# Engineering a nanobody against a Flavobacterium BppU N-terminal domain-containing protein

The target was a BppU N-terminal domain-containing protein from Flavobacterium.

Target sequence: MGTNKTTLDTLYLVKNSSKKVEIEIAIGDTGQTSLLNMTLDETKIVENHAGNLEKMPILENNLLNGKKLKIVATVTDTSRETNVTYLNIKISGGFLTRTYPLYKMVSEEGDSADYYCQIEFYNPSEK

Starting nanobody, numbered sequentially: EVQLVESGGGLVQPGGSLRLSCAASGFTFSSYNIIGWVRRAPGKGEELVAYIYLSDGETDYADSVKGRFTISADISKNTAYLQMNSLRVEDTAVYYCAKIEYLGGTRDIHWGQGTLVTVSS

Predicted starting complex, target first:
């Protein structure tokens, strides 16, 4: 664990398909609490969610090109069982399943980490 | 200048195999690159065929080619490959190599000139 990674700015490839792209998020560990918000462009799709986000659809592949998914989360260490917070984003249904792990080491009970993620959906076949 | 040059296309019978190459010049492949293949069949639009993420080596394929095509890259040779097995007439197309780079919130894409694959008895 050399460096913290609390920001993400990346692409997720999508294709010409009516299949839905899905997201699943593992957030925090034993003795930690969390709060997560997620928007697609300007639309709130997850608001003030605590704990892991079970797999859910975002939108069909063919409707996502150029849209941006923003994820903002805070993980708070509420016990001394661990000294690492994390946010693990898994996106599937597009052109490859991708996992985006983020983490921050915290030193004391009550410390928190803020995570800021932006994922742009991109279809290289569209003009 | 970034230049991508495809090779290895040609005429092959159904059930045959071909290996396409995509050689880069004017730059080196890096872990920030996604390299892939797109094809355009006569009278049809473009279809994403296969991509490889150079950051971790993960790959994926269009459903129409899964199990038959394999993408790979050799970073030391600045070359990506598409191994095409069990070829079908429907695979007839011009195959284009593409390089996608995403830096600082900006995406960029470079295309090769294409190589023709004809599958015919």
């Amino acid at each position: 664990m050399g460096t913290n990674k609390t920001t993400l700015d990346t692409l997720y490839l999508v294709k010409n398909s009516s299949k839905k792209v899905e997201i699943e998020i593992a957030i925090g560990d034993t003795g930690q609490t969390s709060l997560l918000n997620m928007t697609l462009d300007e639309t709130k799709i997850v608001e003030n969610h605590a704990g892991n986000l079970e797999k859910m659809p975002i939108l069909e592949n063919n409707l996502l090109n150029g849209k941006k998914l923003k994820i903002v989360a805070t993980v708070t260490d509420t016990s001394r069982e661990t000294n690492v917070t994390y946010l693990n984003i898994k996106i599937s249904g597009g052109f490859l399943t991708r996992t985006y792990p983020l983490y921050k080491m915290v030193s004391e009970e009550g410390d928190s980490a803020d995570y800021y993620c932006q994922i742009e959906f991109y279809n290289p076949s569209e003009k | 200048e970034v230049q991508l040059v495809e090779s290895g296309g040609g005429l092959v019978q159904p059930g045959g195999s071909l290996r396409l190459s995509c050689a880069a010049s004017g730059f080196t492949f890096s872990s920030y690159n996604i390299i892939g293949w797109v094809r355009r069949a006569p009278g049809k639009g473009e279809e994403l065929v296969a991509y490889i993420y150079l950051s971790d080596g993960e790959t994926d394929y269009a459903d129409s080619v899964k199990g038959r095509f394999t993408i790979s890259a050799d970073i030391s040779k600045n070359t990506a490959y598409l191994q095409m097995n069990s070829l079908r007439v429907e695979d007839t197309a011009v195959y284009y190599c593409a390089k996608i780079e995403y830096l600082g919130g900006t995406r960029d894409i470079h295309w090769g000139q294409g190589t023709l694959v004809t599958v015919s008895s």

All structures and outcomes here were computed predictions, and no binding was measured.

## 1. Tyr53Glu/Arg107Tyr

The Tyr53Glu/Arg107Tyr replacements were predicted to be detrimental. In the starting design, which remained the template, Tyr53 in CDR2 lay against target Leu13, Leu96 and Arg98. Arg107 in CDR3 contacted target Leu11 and Tyr122 and formed a salt bridge with Glu120. The mutant could not be placed reliably, so neither replacement could be singled out.

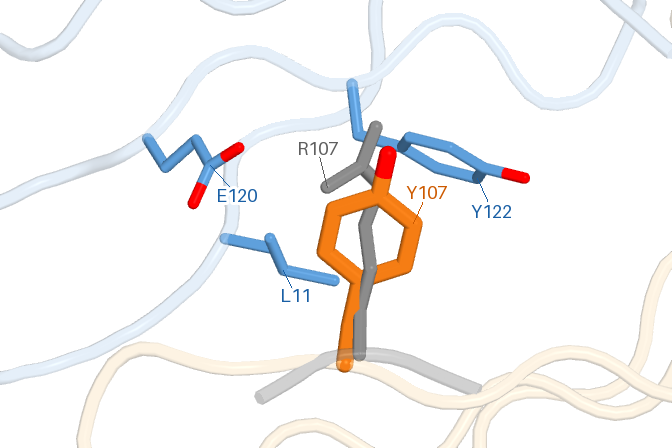
Arg107Tyr near target Leu11, Glu120 and Tyr122, with the old side chain gray, the new one orange and target residues blue. The close-ups each come from a single predicted structure, whose polar contacts are dashed; the text follows the consensus of the predictions, so the two can differ.

## 2. Ile34Leu/Gly105Lys

Ile34Leu/Gly105Lys left the modelled hold on the target looser than the template's. Ile34 in CDR1 had rested on target Leu13, while Gly105 in CDR3 grazed target Asp9. Leucine preserves hydrophobicity and lysine could in principle pair with aspartate, but no dependable binding geometry emerged.

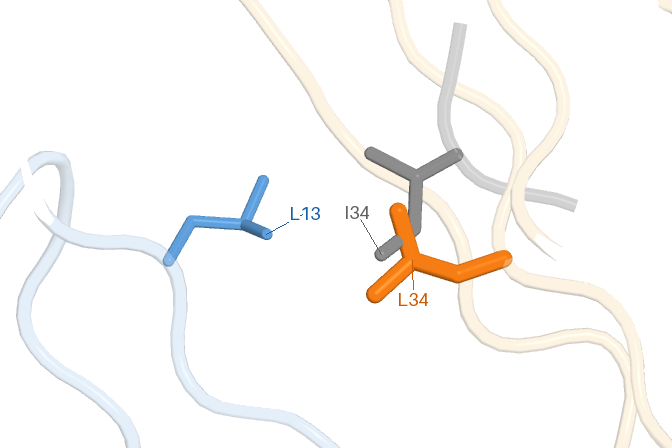
Ile34Leu beside target Leu13.

## 3. Tyr53Gln

Predicted affinity after Tyr53Gln was reduced, and the mutant's placement was uncertain. Glutamine is polar and lacks a broad ring, which suggested that the binder's tyrosine supplied useful packing against target Leu13, Leu96 and Arg98.

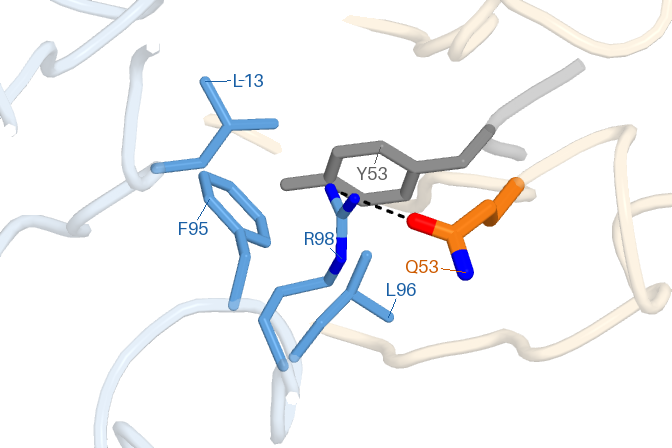
Tyr53Gln with target Leu13, Phe95, Leu96 and Arg98.

## 4. Gly105Asn

With Gly105Asn included, the binder was expected to underperform the template. Glycine had made only glancing contact with target Asp9, and the mutant gave no trustworthy complex. The contacts therefore did not explain the loss.

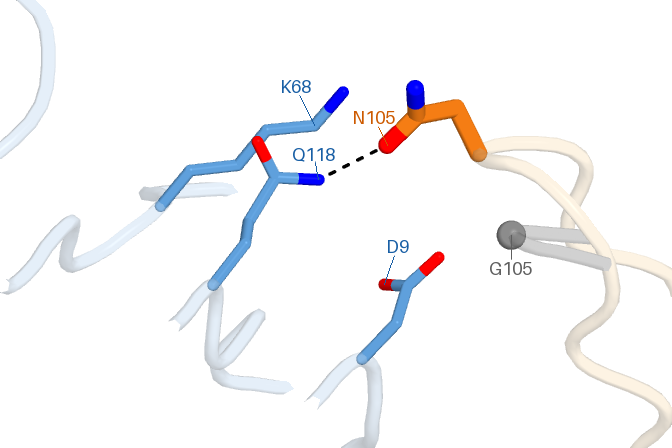
Gly105Asn with target Asp9, Lys68 and Gln118.

## 5. Ala50Trp/Tyr51Arg

If Ala50Trp/Tyr51Arg were made, binding would be expected to suffer severely. Framework Ala50 had brushed target Phe95, and Tyr51 in CDR2 had covered target Leu13 and Phe95. Added bulk and a charge beside this hydrophobic patch may both have been unfavorable, although the mutant had no reliable orientation to inspect.

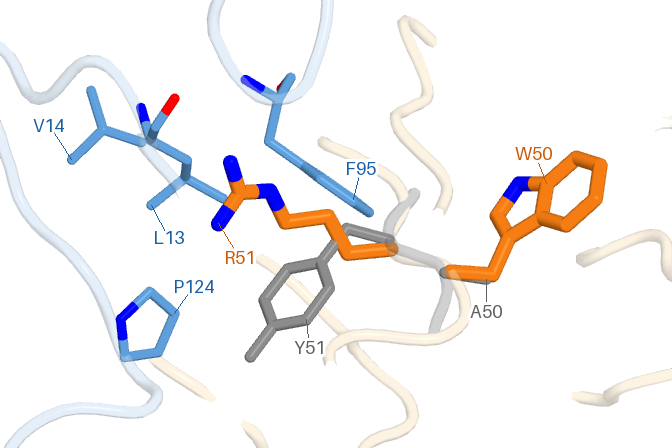
Ala50Trp/Tyr51Arg laid onto the earlier design's pose, with target Leu13, Val14, Phe95 and Pro124.

## 6. Ile34Pro/Glu58Asp

For Ile34Pro/Glu58Asp, the computed verdict was detrimental. In the template, Ile34 met target Leu13, and Glu58 in CDR2 formed a salt bridge with target Arg98. Proline restricts the backbone and aspartate shortens the acid's reach. Either could have mattered, but the new contacts could not be established.

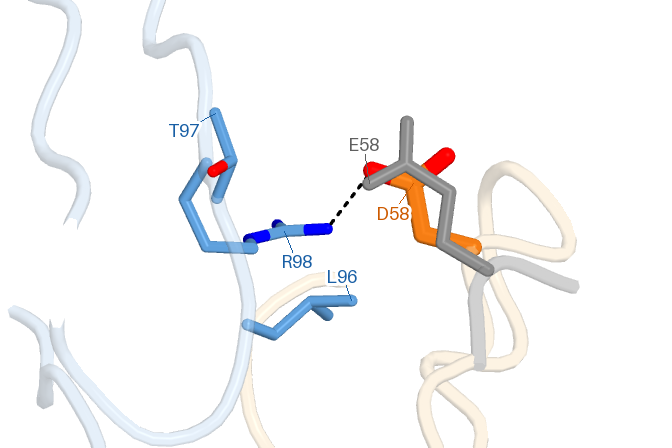
Glu58Asp with target Leu96, Thr97 and Arg98.

## 7. Tyr51Val

Tyr51Val tightened the binder's predicted hold, and this mutant became the template. Valine contacted target Leu13 and Phe95, just as tyrosine had. A compact hydrophobic side chain apparently suited this patch, although the unchanged partners did not reveal why it was preferred.

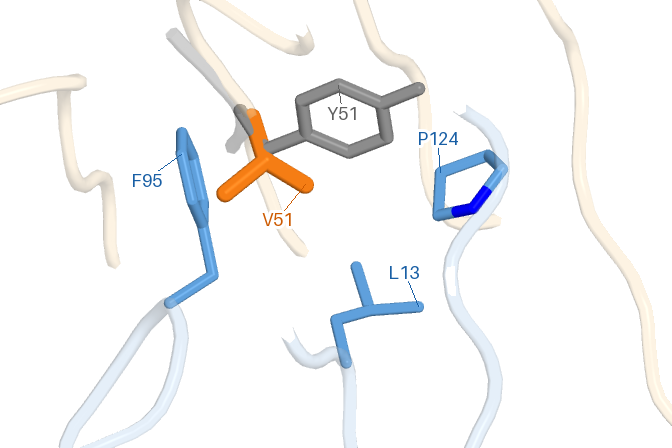
Tyr51Val with target Leu13, Phe95 and Pro124.

## 8. Val51Tyr/Arg107Leu

After Val51Tyr/Arg107Leu, computed affinity fell. The restored tyrosine still met target Leu13 and Phe95. Leu107 lay against target Leu11 and Tyr122, giving up arginine's salt bridge to Glu120 but also removing a like charge near Lys127. Because the reversion undid the preceding gain, the leucine could not be assigned the blame.

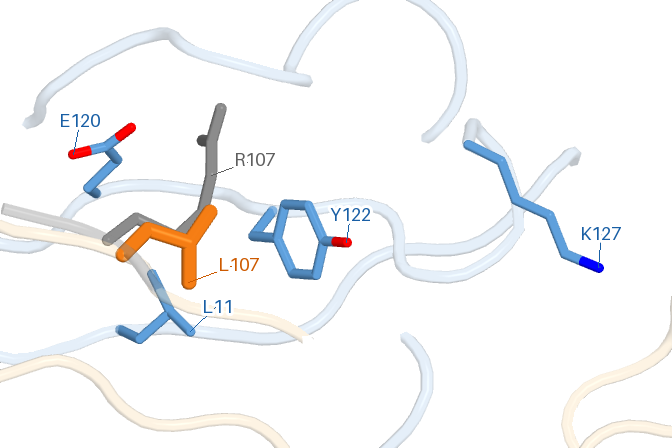
Arg107Leu with target Leu11, Glu120, Tyr122 and Lys127.

## 9. Ile100Leu

Carrying Ile100Leu, the binder was predicted to track the template closely, and the replacement was not retained. Ile100 in CDR3 had pressed against target Tyr122 and Pro124, whereas leucine only skimmed Leu11, Leu13 and Tyr122. Binder Tyr102 lost its hydrogen bond to target Asp9, perhaps offset by a new backbone hydrogen bond from binder Glu46 to target Ser125.

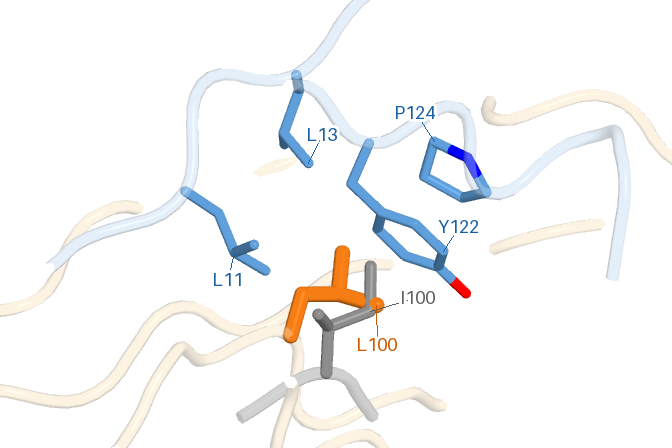
Ile100Leu with target Leu11, Leu13, Tyr122 and Pro124.

## 10. Ile34Glu/Gly105Asn

Were Ile34Glu/Gly105Asn introduced, predicted binding would be essentially untouched. Position 34 traded a light contact with target Leu13 for a salt bridge to Arg98. Asn105 hydrogen-bonded to the backbone of target Asp9, replacing a bond from glycine's backbone to that residue.

The binder also shifted: its Arg107 gained a salt bridge to target Asp9, while its Tyr53 and Ile100 lost some packing. Gains and losses may have cancelled, and the template was kept.

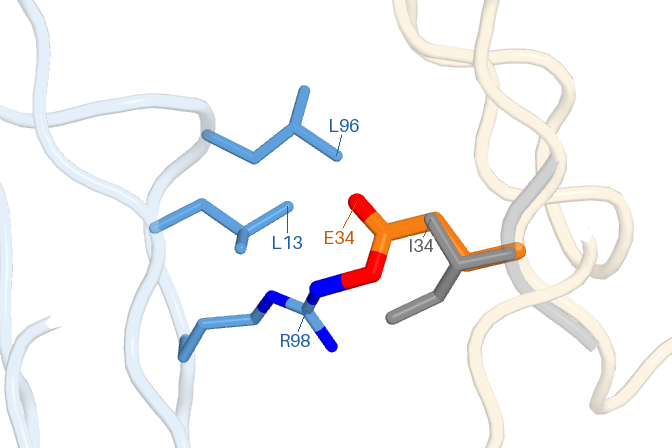
Ile34Glu with target Leu13, Leu96 and Arg98, the old binder laid onto the new pose.

## 11. Ala50Trp/Arg107Ile

Ala50Trp/Arg107Ile was modelled as detrimental. Tryptophan, like alanine, scarcely reached target Phe95. Ile107 contacted target Leu11, Glu120 and Tyr122 but could not maintain the salt bridge. The cost may have come from that loss or from unproductive bulk at binder position 50.

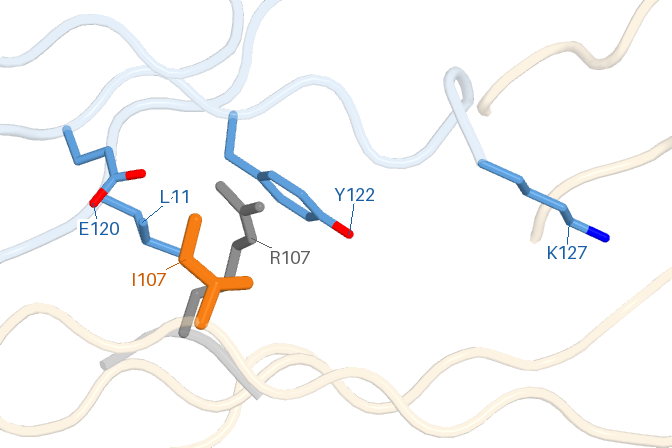
Arg107Ile with target Leu11, Glu120, Tyr122 and Lys127.

## 12. Ala50Ile/Asp56Glu

Ala50Ile/Asp56Glu left the computed hold about as it was, and the template stood. Ile50 made no persistent target contact. In CDR2, Glu56 preserved aspartate's salt bridge to target Arg98, suggesting that this flexible partner could accommodate either length of acid.

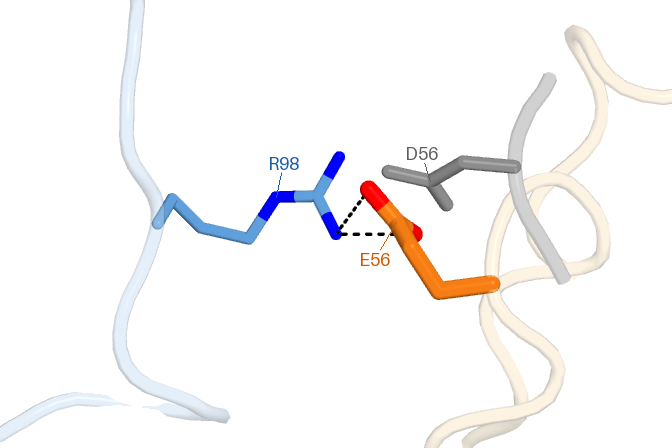
Asp56Glu beside target Arg98.

## 13. Glu58Ser

Expected affinity after Glu58Ser was essentially unchanged, and serine was not adopted. A hydrogen bond to target Arg98 replaced the salt bridge. The charge at position 58 thus appeared dispensable, possibly because binder Asp56 already paired with the same arginine.

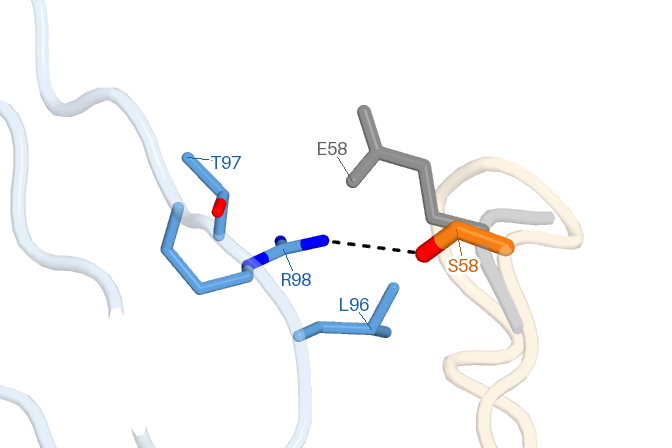
Glu58Ser with target Leu96, Thr97 and Arg98.

## 14. Tyr32Ser/Glu58Ala

With Tyr32Ser/Glu58Ala, the binder was predicted to outbind the template by a wide margin, and both replacements were carried forward. Ala58 exchanged the salt bridge to target Arg98 for nonpolar contact with Leu96. Position 32 in CDR1 had no lasting target contact before or after.

The binder's framework also engaged further: Val38 met target Ser125, Glu47 met target Asn16, and the Leu48 backbone hydrogen-bonded to that asparagine. Smaller side chains may have let the binder settle more closely, but neither replacement was tested alone.

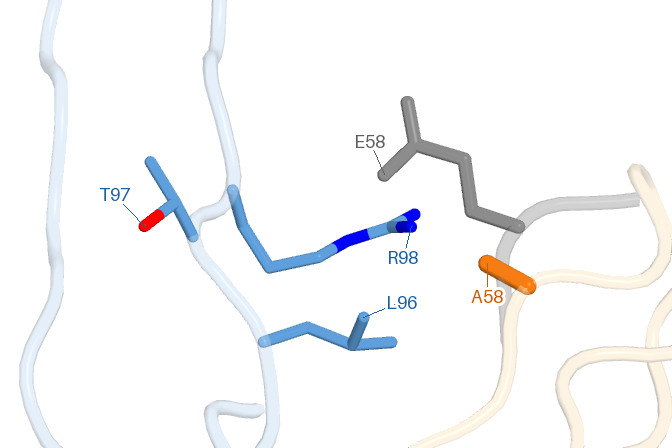
Glu58Ala with target Leu96, Thr97 and Arg98.

## 15. Asp56Glu/Arg107Pro

If Asp56Glu/Arg107Pro were made, binding would be expected to improve, so this mutant became the template. Glu56 kept the salt bridge to target Arg98. Pro107 rested against target Glu120 and Tyr122, without arginine's salt bridge and hydrogen bond to them. Binder Leu48 gained contact with target Asn123, while binder Ile109 lost target Tyr122.

Proline may have stiffened CDR3 in a suitable shape. The neutral result for Asp56Glu in mutant 12 fitted this reading but did not isolate the effect.

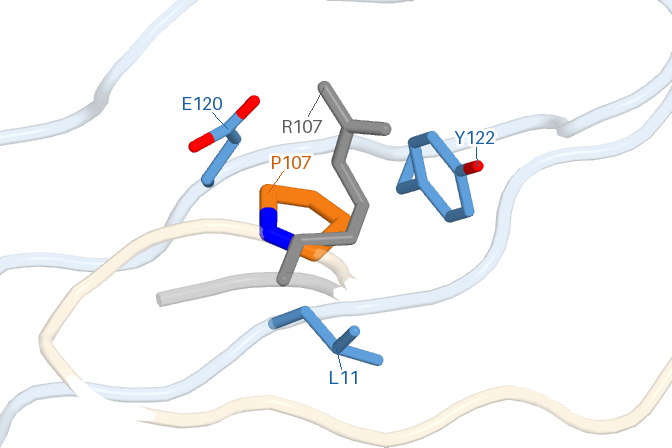
Arg107Pro with target Leu11, Glu120 and Tyr122.

## 16. Tyr53Trp/Tyr102Lys

The prediction for Tyr53Trp/Tyr102Lys was strongly detrimental. Trp53 retained target Leu96 and Arg98 but lost Leu13. Tyr102 in CDR3 had lain across target Asp9, Thr10 and Leu11, hydrogen-bonding to Asp9. Lysine kept Leu11 and formed salt bridges with target Asp9 and Glu120, yet framework contacts with target Ser125 and Asn16 were lost. The new ion pairs apparently could not compensate.

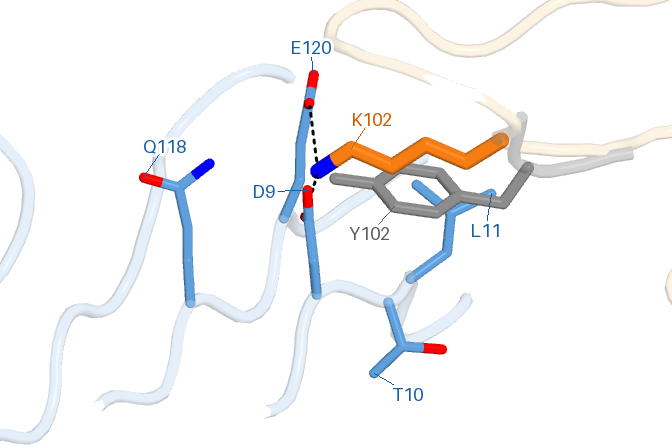
Tyr102Lys with target Asp9, Thr10, Leu11, Gln118 and Glu120.

## 17. Glu56Asp/Tyr102Arg

Glu56Asp/Tyr102Arg left the modelled hold far looser than the template's. Asp56 still paired with target Arg98. Arg102 kept tyrosine's packing partners and bridged to target Asp9 and Glu120, but approached the like charge of target Lys68. The same framework contacts disappeared as in mutant 16, which pointed to a positive charge at position 102 as a shared liability, although neither mutant isolated it.

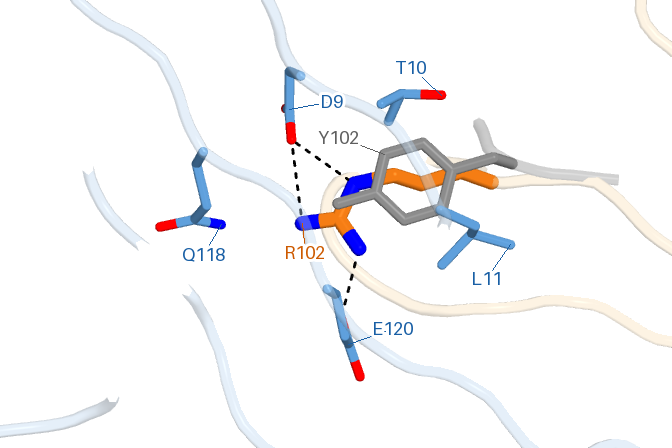
Tyr102Arg with target Asp9, Thr10, Leu11, Gln118 and Glu120.

## The resulting design

The best design was mutant 15, which carried Tyr32Ser/Tyr51Val/Asp56Glu/Glu58Ala/Arg107Pro. Its interface was modelled with confidence, and it was predicted to bind far better than the starting nanobody.

Final sequence: EVQLVESGGGLVQPGGSLRLSCAASGFTFSSSNIIGWVRRAPGKGEELVAVIYLSEGATDYADSVKGRFTISADISKNTAYLQMNSLRVEDTAVYYCAKIEYLGGTPDIHWGQGTLVTVSS

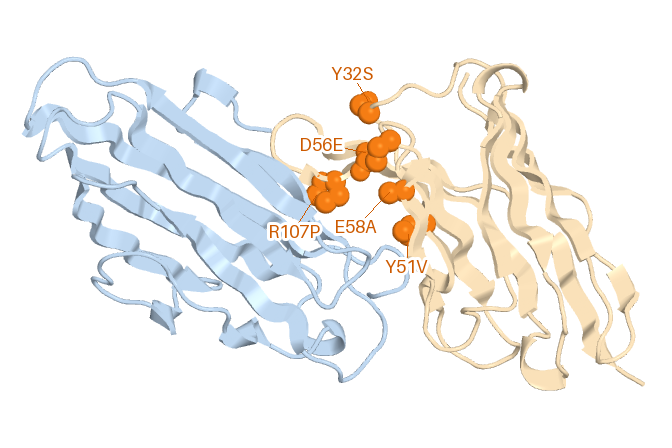
The final complex, with the target pale blue, the binder pale orange and side chains that differ from the start as orange spheres.

The predictions favored hydrophobic cover for target Leu13, Phe95 and Leu96, supplied by binder Ile34, a compact Val51, an aromatic Tyr53 and a small Ala58, the last introduced together with Ser32. An acid at binder position 56 paired with target Arg98. In CDR3, the favored residues were Tyr102 along target Asp9 to Leu11, with nonpolar Ile100 and Pro107 against target Tyr122. Unvaried residues extended the interface: binder Leu48 lay on target Phe95 and Pro124, and binder Asp60 and Asp63 paired with target Lys15 and Lys19.

The predictions disfavored glutamine at binder position 53 and asparagine alone at 105. Less certainly, since the evidence came from paired replacements, they disfavored tryptophan at 50, glutamate or tryptophan at 53, and positive charge at 51 or 102. Overall, they favored well-fitted packing and preserved framework contacts over additional salt bridges.